Sequence variants of a minibinder against a Listeria DUF4303 protein

The target is a DUF4303 domain-containing protein from Listeria.

Target sequence: MKYEADFINRFKSLIEEFQLNYKVISEEELALFGSNFALVFLIHFDEVSLNFVCRDKDNSLVSYDVWSYFLHVFDDKDRENLPKYNSVQERVDISFLILARGLPRHWSSVLNGDDKWLEDYERYELASVPREVIGDLKDSLSLYI

Starting minibinder, the first baseline: SELEEEQPPDPKEEKKLLKEVKALFDEAKPYRSADPELVDEIKKVAAALLGGDMSKRMFKDYKKQYKKLKKEFKKFKKEFKASGGKPEPQ

A model of the two together, with the target as the first chain:
């Protein structure tokens, strides 16, 4: 799997600290998950997208695009001493590195499964409308969250 | 890879584009009910730029997308007003 080794390498400490699990859904789709949520990493060329997946009040899996909401509070410590890159895979690995630093520093409540931040997300001017989770992602996550 | 730039974009250019896209989004928001796809595309570009962490290649693509969306919004507004449409109050 193209990105699995880099993903595990970057997120290992975060997985251990927050007692999460990971799953490789496809070559370009990977997840970290707890008991009531998943963070889904979708890779398209050199760009990483980040979605938050949980159950709604009707017990349906729904997805929120959280890239900008999570990263807009990241700071210089999250981005210091970044390696140079010469490939798409290396560029993707930089995004994993930044997320692995910034998520526990700024969003530990999310990683612990606290969903109160969604109230603030609903007021975020760049928030997406939640989308129903379907297909391989639904099949991969339905038994775990 | 030959498709990626070694450097991040010029910080001044990145900040300028973010400001322009946010201004376009703010102008477009009252029209969302009339053209949700167009307004949501503008929002997506603003979100990507606000999140940061982009290559020079990504920045060039978002700048092109901004220019395209600005033209599409200008055309949409003209046609919407000609049909008697009114933007939503904010």
């Amino acid at each position: 799997m193209k990105y699995e080794a880099d993903f595990i390498n970057r997120f290992k400490s975060l997985i251990e600290e927050f007692q999460l699990n990971y799953k490789v859904i496809s070559e370009e789709e990977l997840a970290l998950f707890g008991s009531n949520f998943a963070l889904v990493f979708l890779i398209h060329f050199d760009e990483v997208s980040l979605n938050f997946v949980c159950r709604d009040k009707d017990n349906s899996l729904v997805s929120y695009d959280v890239w900008s909401y999570f990263l807009h509070v990241f700071d210089d410590k999250d981005r210091e001493n970044l390696p140079k890159y010469n490939s798409v895979q290396e560029r993707v690995d930089i995004s994993f590195l930044i997320l692995a630093r910034g998520l526990p520093r700024h969003w530990s409540s999310v990683l612990n499964g606290d969903d109160k931040w969604l109230e603030d997300y609903e007021r975020y001017e760049l928030a997406s409308v939640p989308r129903e989770v379907i297909g391989d992602l639904k099949d991969s996550l339905s038994l775990y969250i | 890879s030959e498709l990626e730039e070694e450097q991040p974009p010029d910080p001044k250019e990145e900040k300028k584009l973010l400001k322009e896209v946010k201004a376009l989004f703010d102008e477009a928001k009252p029209y969302r009910s009339a053209d949700p796809e167009l307004v949501d595309e503008i929002k997506k570009v603003a979100a990507a730029l606000l999140g940061g962490d982009m290559s020079k290649r990504m920045f060039k693509d978002y700048k092109k997308q901004y220019k395209k969306l600005k033209k599409e919004f200008k055309k949409f507004k003209k046609e919407f007003k000609a049909s008697g449409g009114k933007p939503e109050p904010q």

Every structure and binding outcome described here is a computational prediction rather than a measurement.

Round 1 tests K43E+A47D+M58I, and the bond with the target is predicted to be far weaker than in the baseline. Binder K43 and A47 originally lie against target L126, with K43 hydrogen-bonded to the target A127 backbone, while binder M58 meets target D46 and E47. The variant cannot be placed reliably. Two acids beside a leucine may be unfavorable, but the mutations cannot be judged separately.

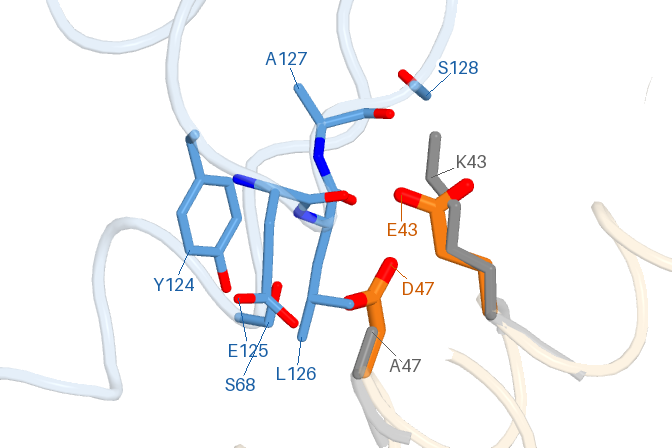
K43E+A47D overlaid on the baseline pose near target L126 and A127, with old side chains in gray, new ones in orange and target residues in blue. These views use one predicted model apiece and draw its polar contacts as dashes; the discussion ignores those that don't recur across predictions.

In round 2, the F25I variant's modelled grip on the target is looser than before. Binder F25 rests on target L126, whereas the variant has no dependable binding pose. Isoleucine may lack the reach of the aromatic ring.

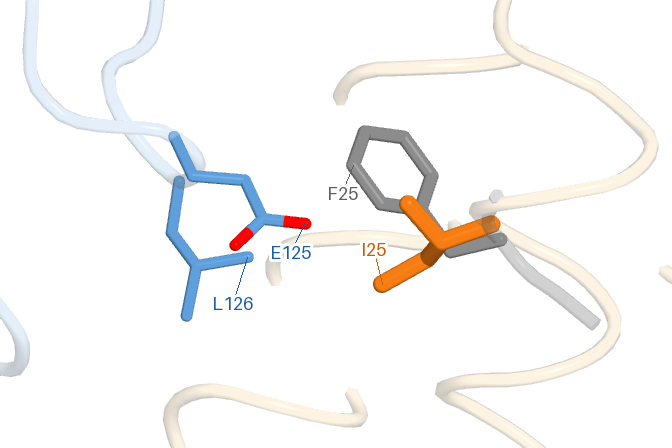
F25I with target E125 and L126.

Round 3 introduces L50V, which is predicted to give a far better binder than the baseline. In the binder's third helix, valine keeps leucine's contacts with target H72 and L126 and adds S68. The shorter side chain may let the helix sit closer. L50V is carried forward.

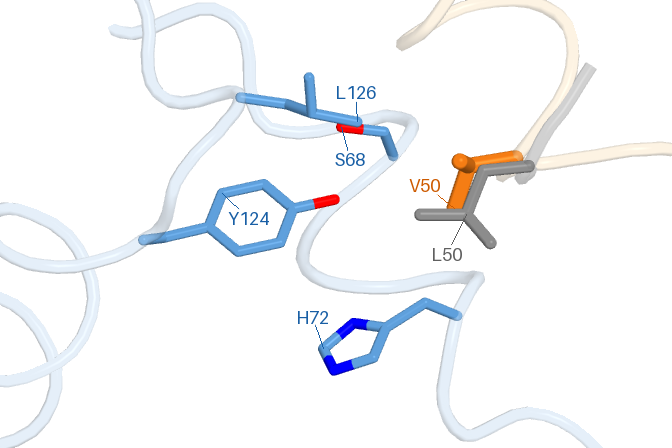
L50V with target S68, H72 and L126.

With F25H swapped in for round 4, the design ends up a weaker binder in the prediction. Histidine only grazes target E125 and L126, where phenylalanine packs against L126. Together with F25I, this suggests that the position needs both size and hydrophobicity.

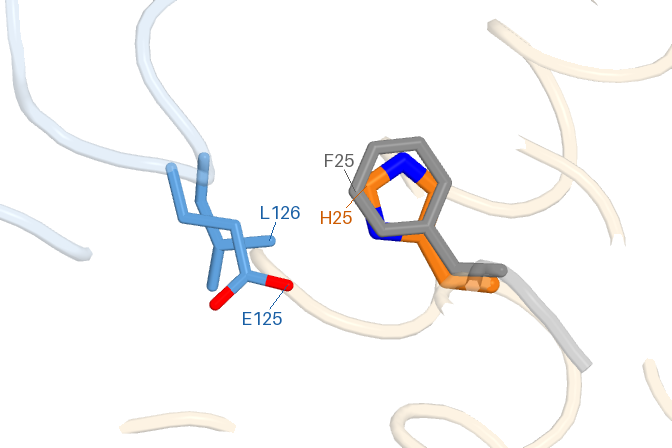
F25H with target E125 and L126.

Following A47L in round 5, predicted affinity falls sharply from the baseline. Binder A47 sits against target L126, and with leucine no reliable complex emerges. There is probably too little room for the larger side chain.

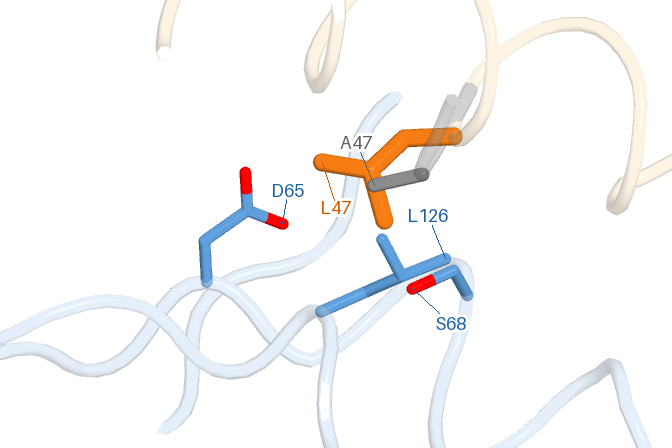
A47L with target D65, S68 and L126.

Checked in silico in round 6, D53Y looks like a downgrade. Binder D53, in a loop, forms a salt bridge with target R79. Tyrosine keeps the packing with target R79 and I98 and the backbone hydrogen bond to R91, but replaces the salt bridge with a hydrogen bond. A negative charge appears to suit the arginine better.

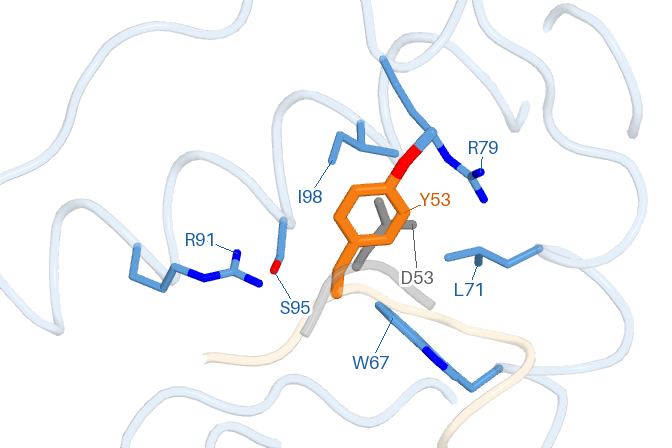
D53Y with target R79, R91 and I98.

In the Y62L variant of round 7, the computed bond with the target is weaker than in the baseline. Binder Y62, in the fourth helix, touches target E47 and hydrogen-bonds to it. Leucine, shorter and without a hydroxyl, holds no lasting contact, which probably explains the loss.

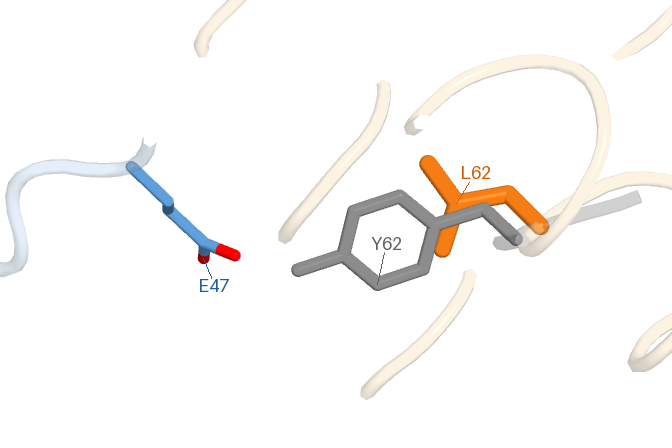
Y62L with target E47.

In round 8, the R57K variant's predicted grip is much looser than before. Binder R57 lies against target F45 and pairs with D46, but lysine engages neither steadily. Binder E6 and M58 also lose their packing with target D46, as does binder A47 with target L126. Positive charge alone apparently cannot replace arginine's longer reach and flat guanidinium group.

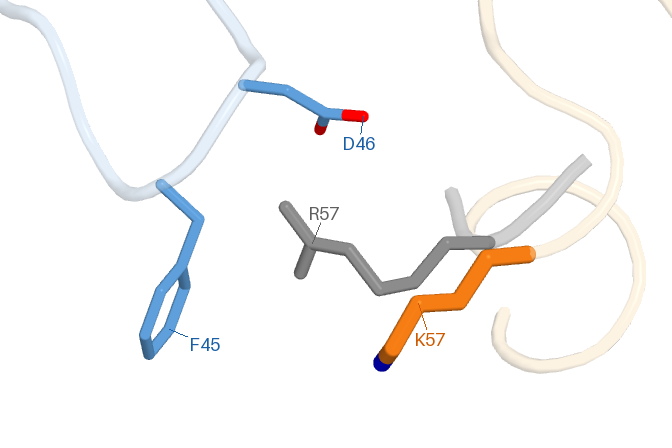
R57K with target F45 and D46.

Round 9 tests D26P, which is predicted to leave the design a poorer binder than the baseline. Binder D26 sits near the like charge of target E125, which proline scarcely touches. Any relief from repulsion is probably outweighed by the strain of a proline in the second helix.

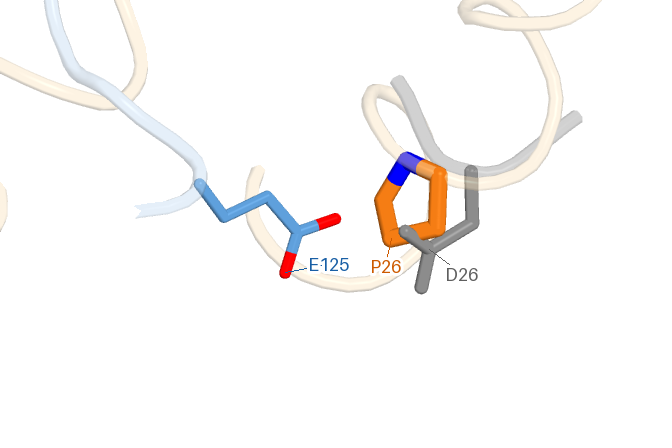
D26P with target E125.

Swapping in R57N for round 10 yields a weaker predicted binder. Asparagine gives up both the contact with target F45 and the salt bridge with D46, presumably because it is short and neutral. The contacts do not clearly explain why it costs less than lysine.

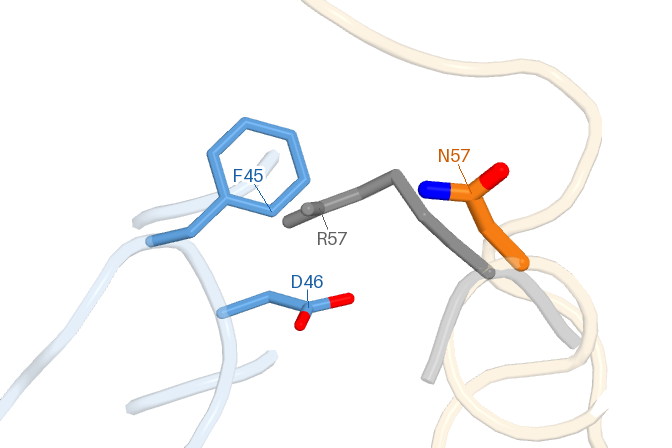
R57N with target F45 and D46.

After A46V+R57M+M58Y in round 11, computed affinity drops steeply relative to the baseline. Binder V46 meets target L126 more fully than alanine does, and binder Y58 adds hydrogen bonds to target H44 and contact with F45. Binder M57 still touches target F45 but cannot pair with D46, and binder A47 loses target L126. The new contacts do not seem to offset the losses, although no single mutation can be blamed.

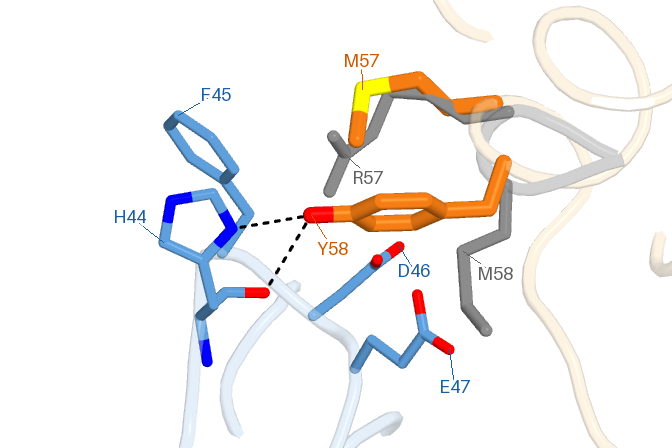
R57M+M58Y with target H44, F45, D46 and E47.

Evaluated computationally in round 12, K43R looks like an upgrade. Arginine keeps the contact with target L126, shifts the hydrogen bond from the A127 backbone to that of L126, reaches S128 and forms a salt bridge with D65. Elsewhere, binder K22 pairs with target E125, and binder E37 and D40 with target R131. These charge pairs plausibly outweigh some lost packing at binder A47 and V50. K43R joins the baseline.

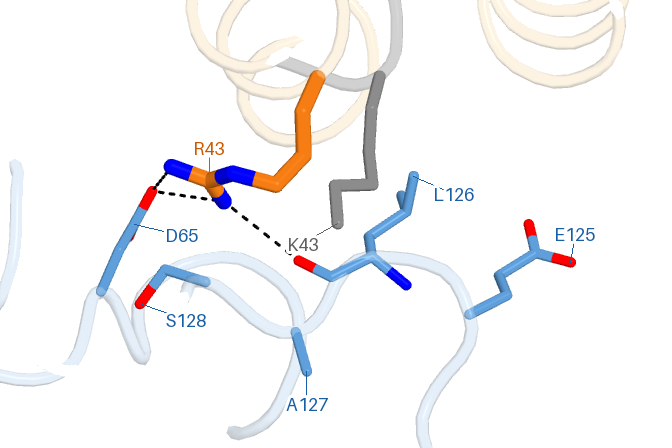
K43R with target D65, L126, A127 and S128.

In the R43Y variant of round 13, the bond with the target is expected to be far weaker than in the baseline. No trustworthy pose is found. Tyrosine cannot reproduce the salt bridge with target D65, and its rigid ring may fit poorly beside L126 and S128.

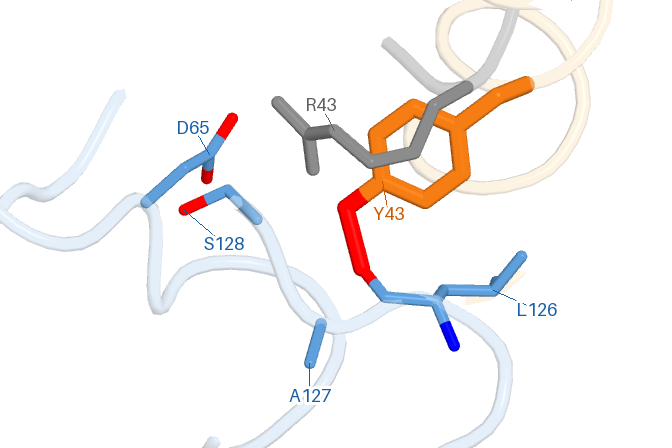
R43Y with target D65, L126 and S128.

In round 14, the D40K variant's modelled grip is far looser than before. Binder D40 pairs with target R131, whereas lysine finds no stable partner, and the bridge from binder E37 to the same arginine also disappears. Reversing the charge probably disrupts the whole cluster.

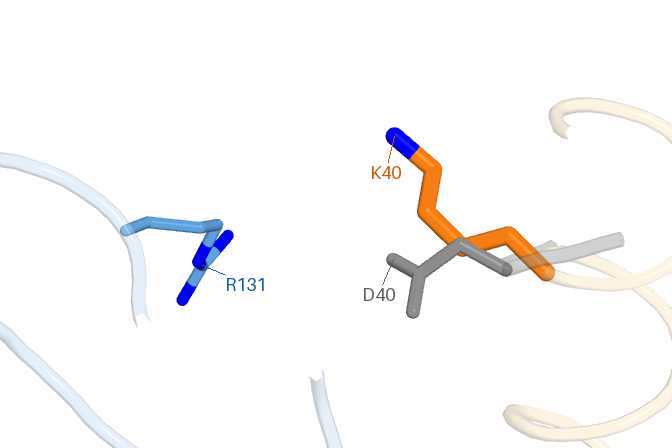
D40K with target R131.

Round 15 combines E6D+R32E+D53S, predicted to give a poorer binder than the baseline. Binder position 6 keeps its contacts with target Y85, and position 32 remains marginal, brushing target V129 instead of A127. Binder S53 retains the backbone hydrogen bond to target R91 but loses R79. That loss echoes D53Y, though its effect is not isolated here.

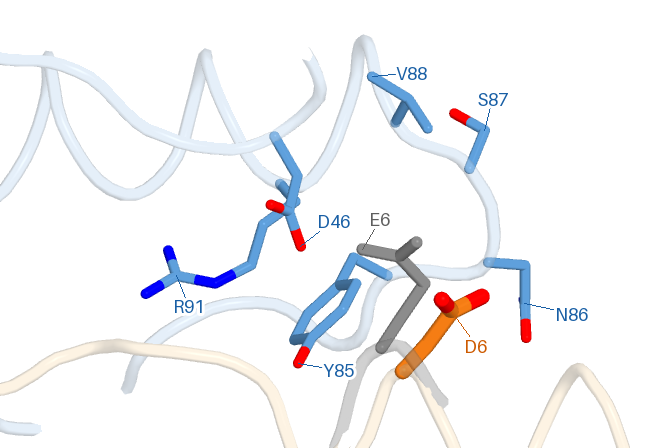
E6D with target D46, Y85 and R91.

With E6L swapped in for round 16, the design ends up a stronger predicted binder. Binder E6, in the first helix, contacts target Y85 but lies near the like charge of D46. Leucine preserves the Y85 packing and backbone hydrogen bond while also nestling against target F45, D46, S87 and R91. Less repulsion and broader packing probably both help, and E6L is retained.

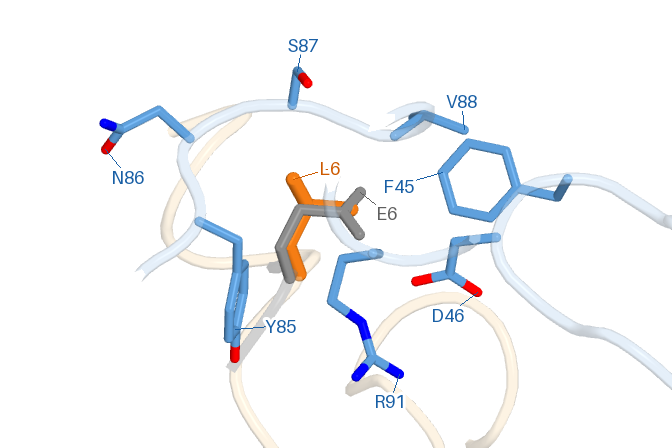
E6L with target F45, D46, Y85, S87 and R91.

Following D26R+G51V+D61E in round 17, predicted affinity increases over the baseline. Binder R26 turns a likely repulsion from target E125 into a salt bridge, replacing the one from binder K22. Binder V51 packs against target W67, S68 and L71, where glycine makes little contact. Binder position 61 has no persistent contact before or after. The first two mutations are the likelier contributors, but none is tested alone, and all three are carried forward.

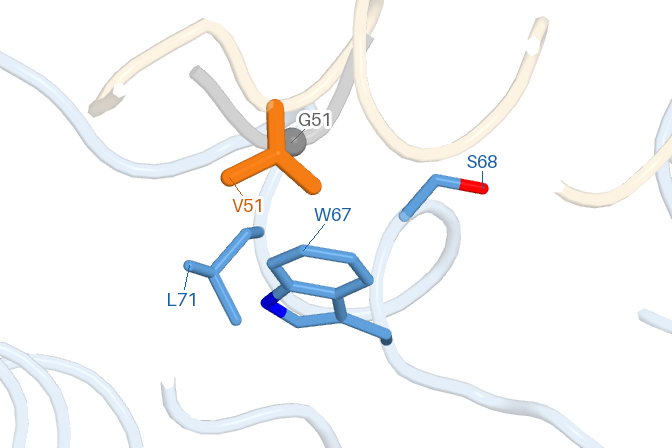
G51V with target W67, S68 and L71.

Checked in silico in round 18, R57A looks about even with the baseline and is not adopted. In this background binder R57 touches target F45 without pairing with D46, and alanine keeps the F45 contact. The earlier substitutions at this position may have been costly because there was then a salt bridge to lose.

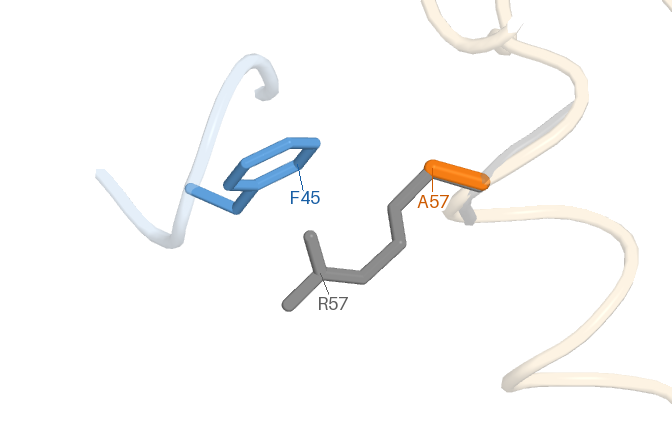
R57A with target F45.

The best design overall carries E6L+D26R+K43R+L50V+G51V+D61E. Its interface is modelled with confidence, and it is predicted to bind far better than the starting minibinder.

Final sequence: SELEELQPPDPKEEKKLLKEVKALFREAKPYRSADPELVDEIRKVAAALVVGDMSKRMFKEYKKQYKKLKKEFKKFKKEFKASGGKPEPQ

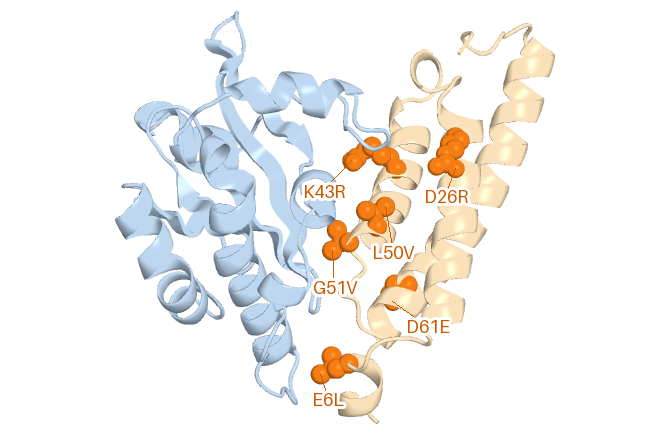
The final complex, with the target in pale blue, the binder in pale orange and side chains that differ from the start as orange spheres.

Against this target, the predictions favor a closely fitted hydrophobic center around target L126 and the helix bearing W67, S68 and L71. On the binder, that means phenylalanine at 25, small alanines at 46 and 47, and valine at 50 and probably 51. A second patch, around target F45, D46 and Y85, favors leucine over an acid at binder position 6.

Around these patches, the predictions favor complementary polar partners: binder R43 for target D65, binder E37 and D40 for target R131, binder D53 for target R79, binder Y62 for target E47, and probably binder R26 for target E125. Binder M58 packs against target H44, F45 and E47, while arginine at binder position 57 seems to matter chiefly when it pairs with target D46. The binder changes they disfavor are added bulk at 47, proline at 26, a smaller or more polar residue at 25, leucine at 62, and removal or reversal of the paired charges at 40, 43 and 53.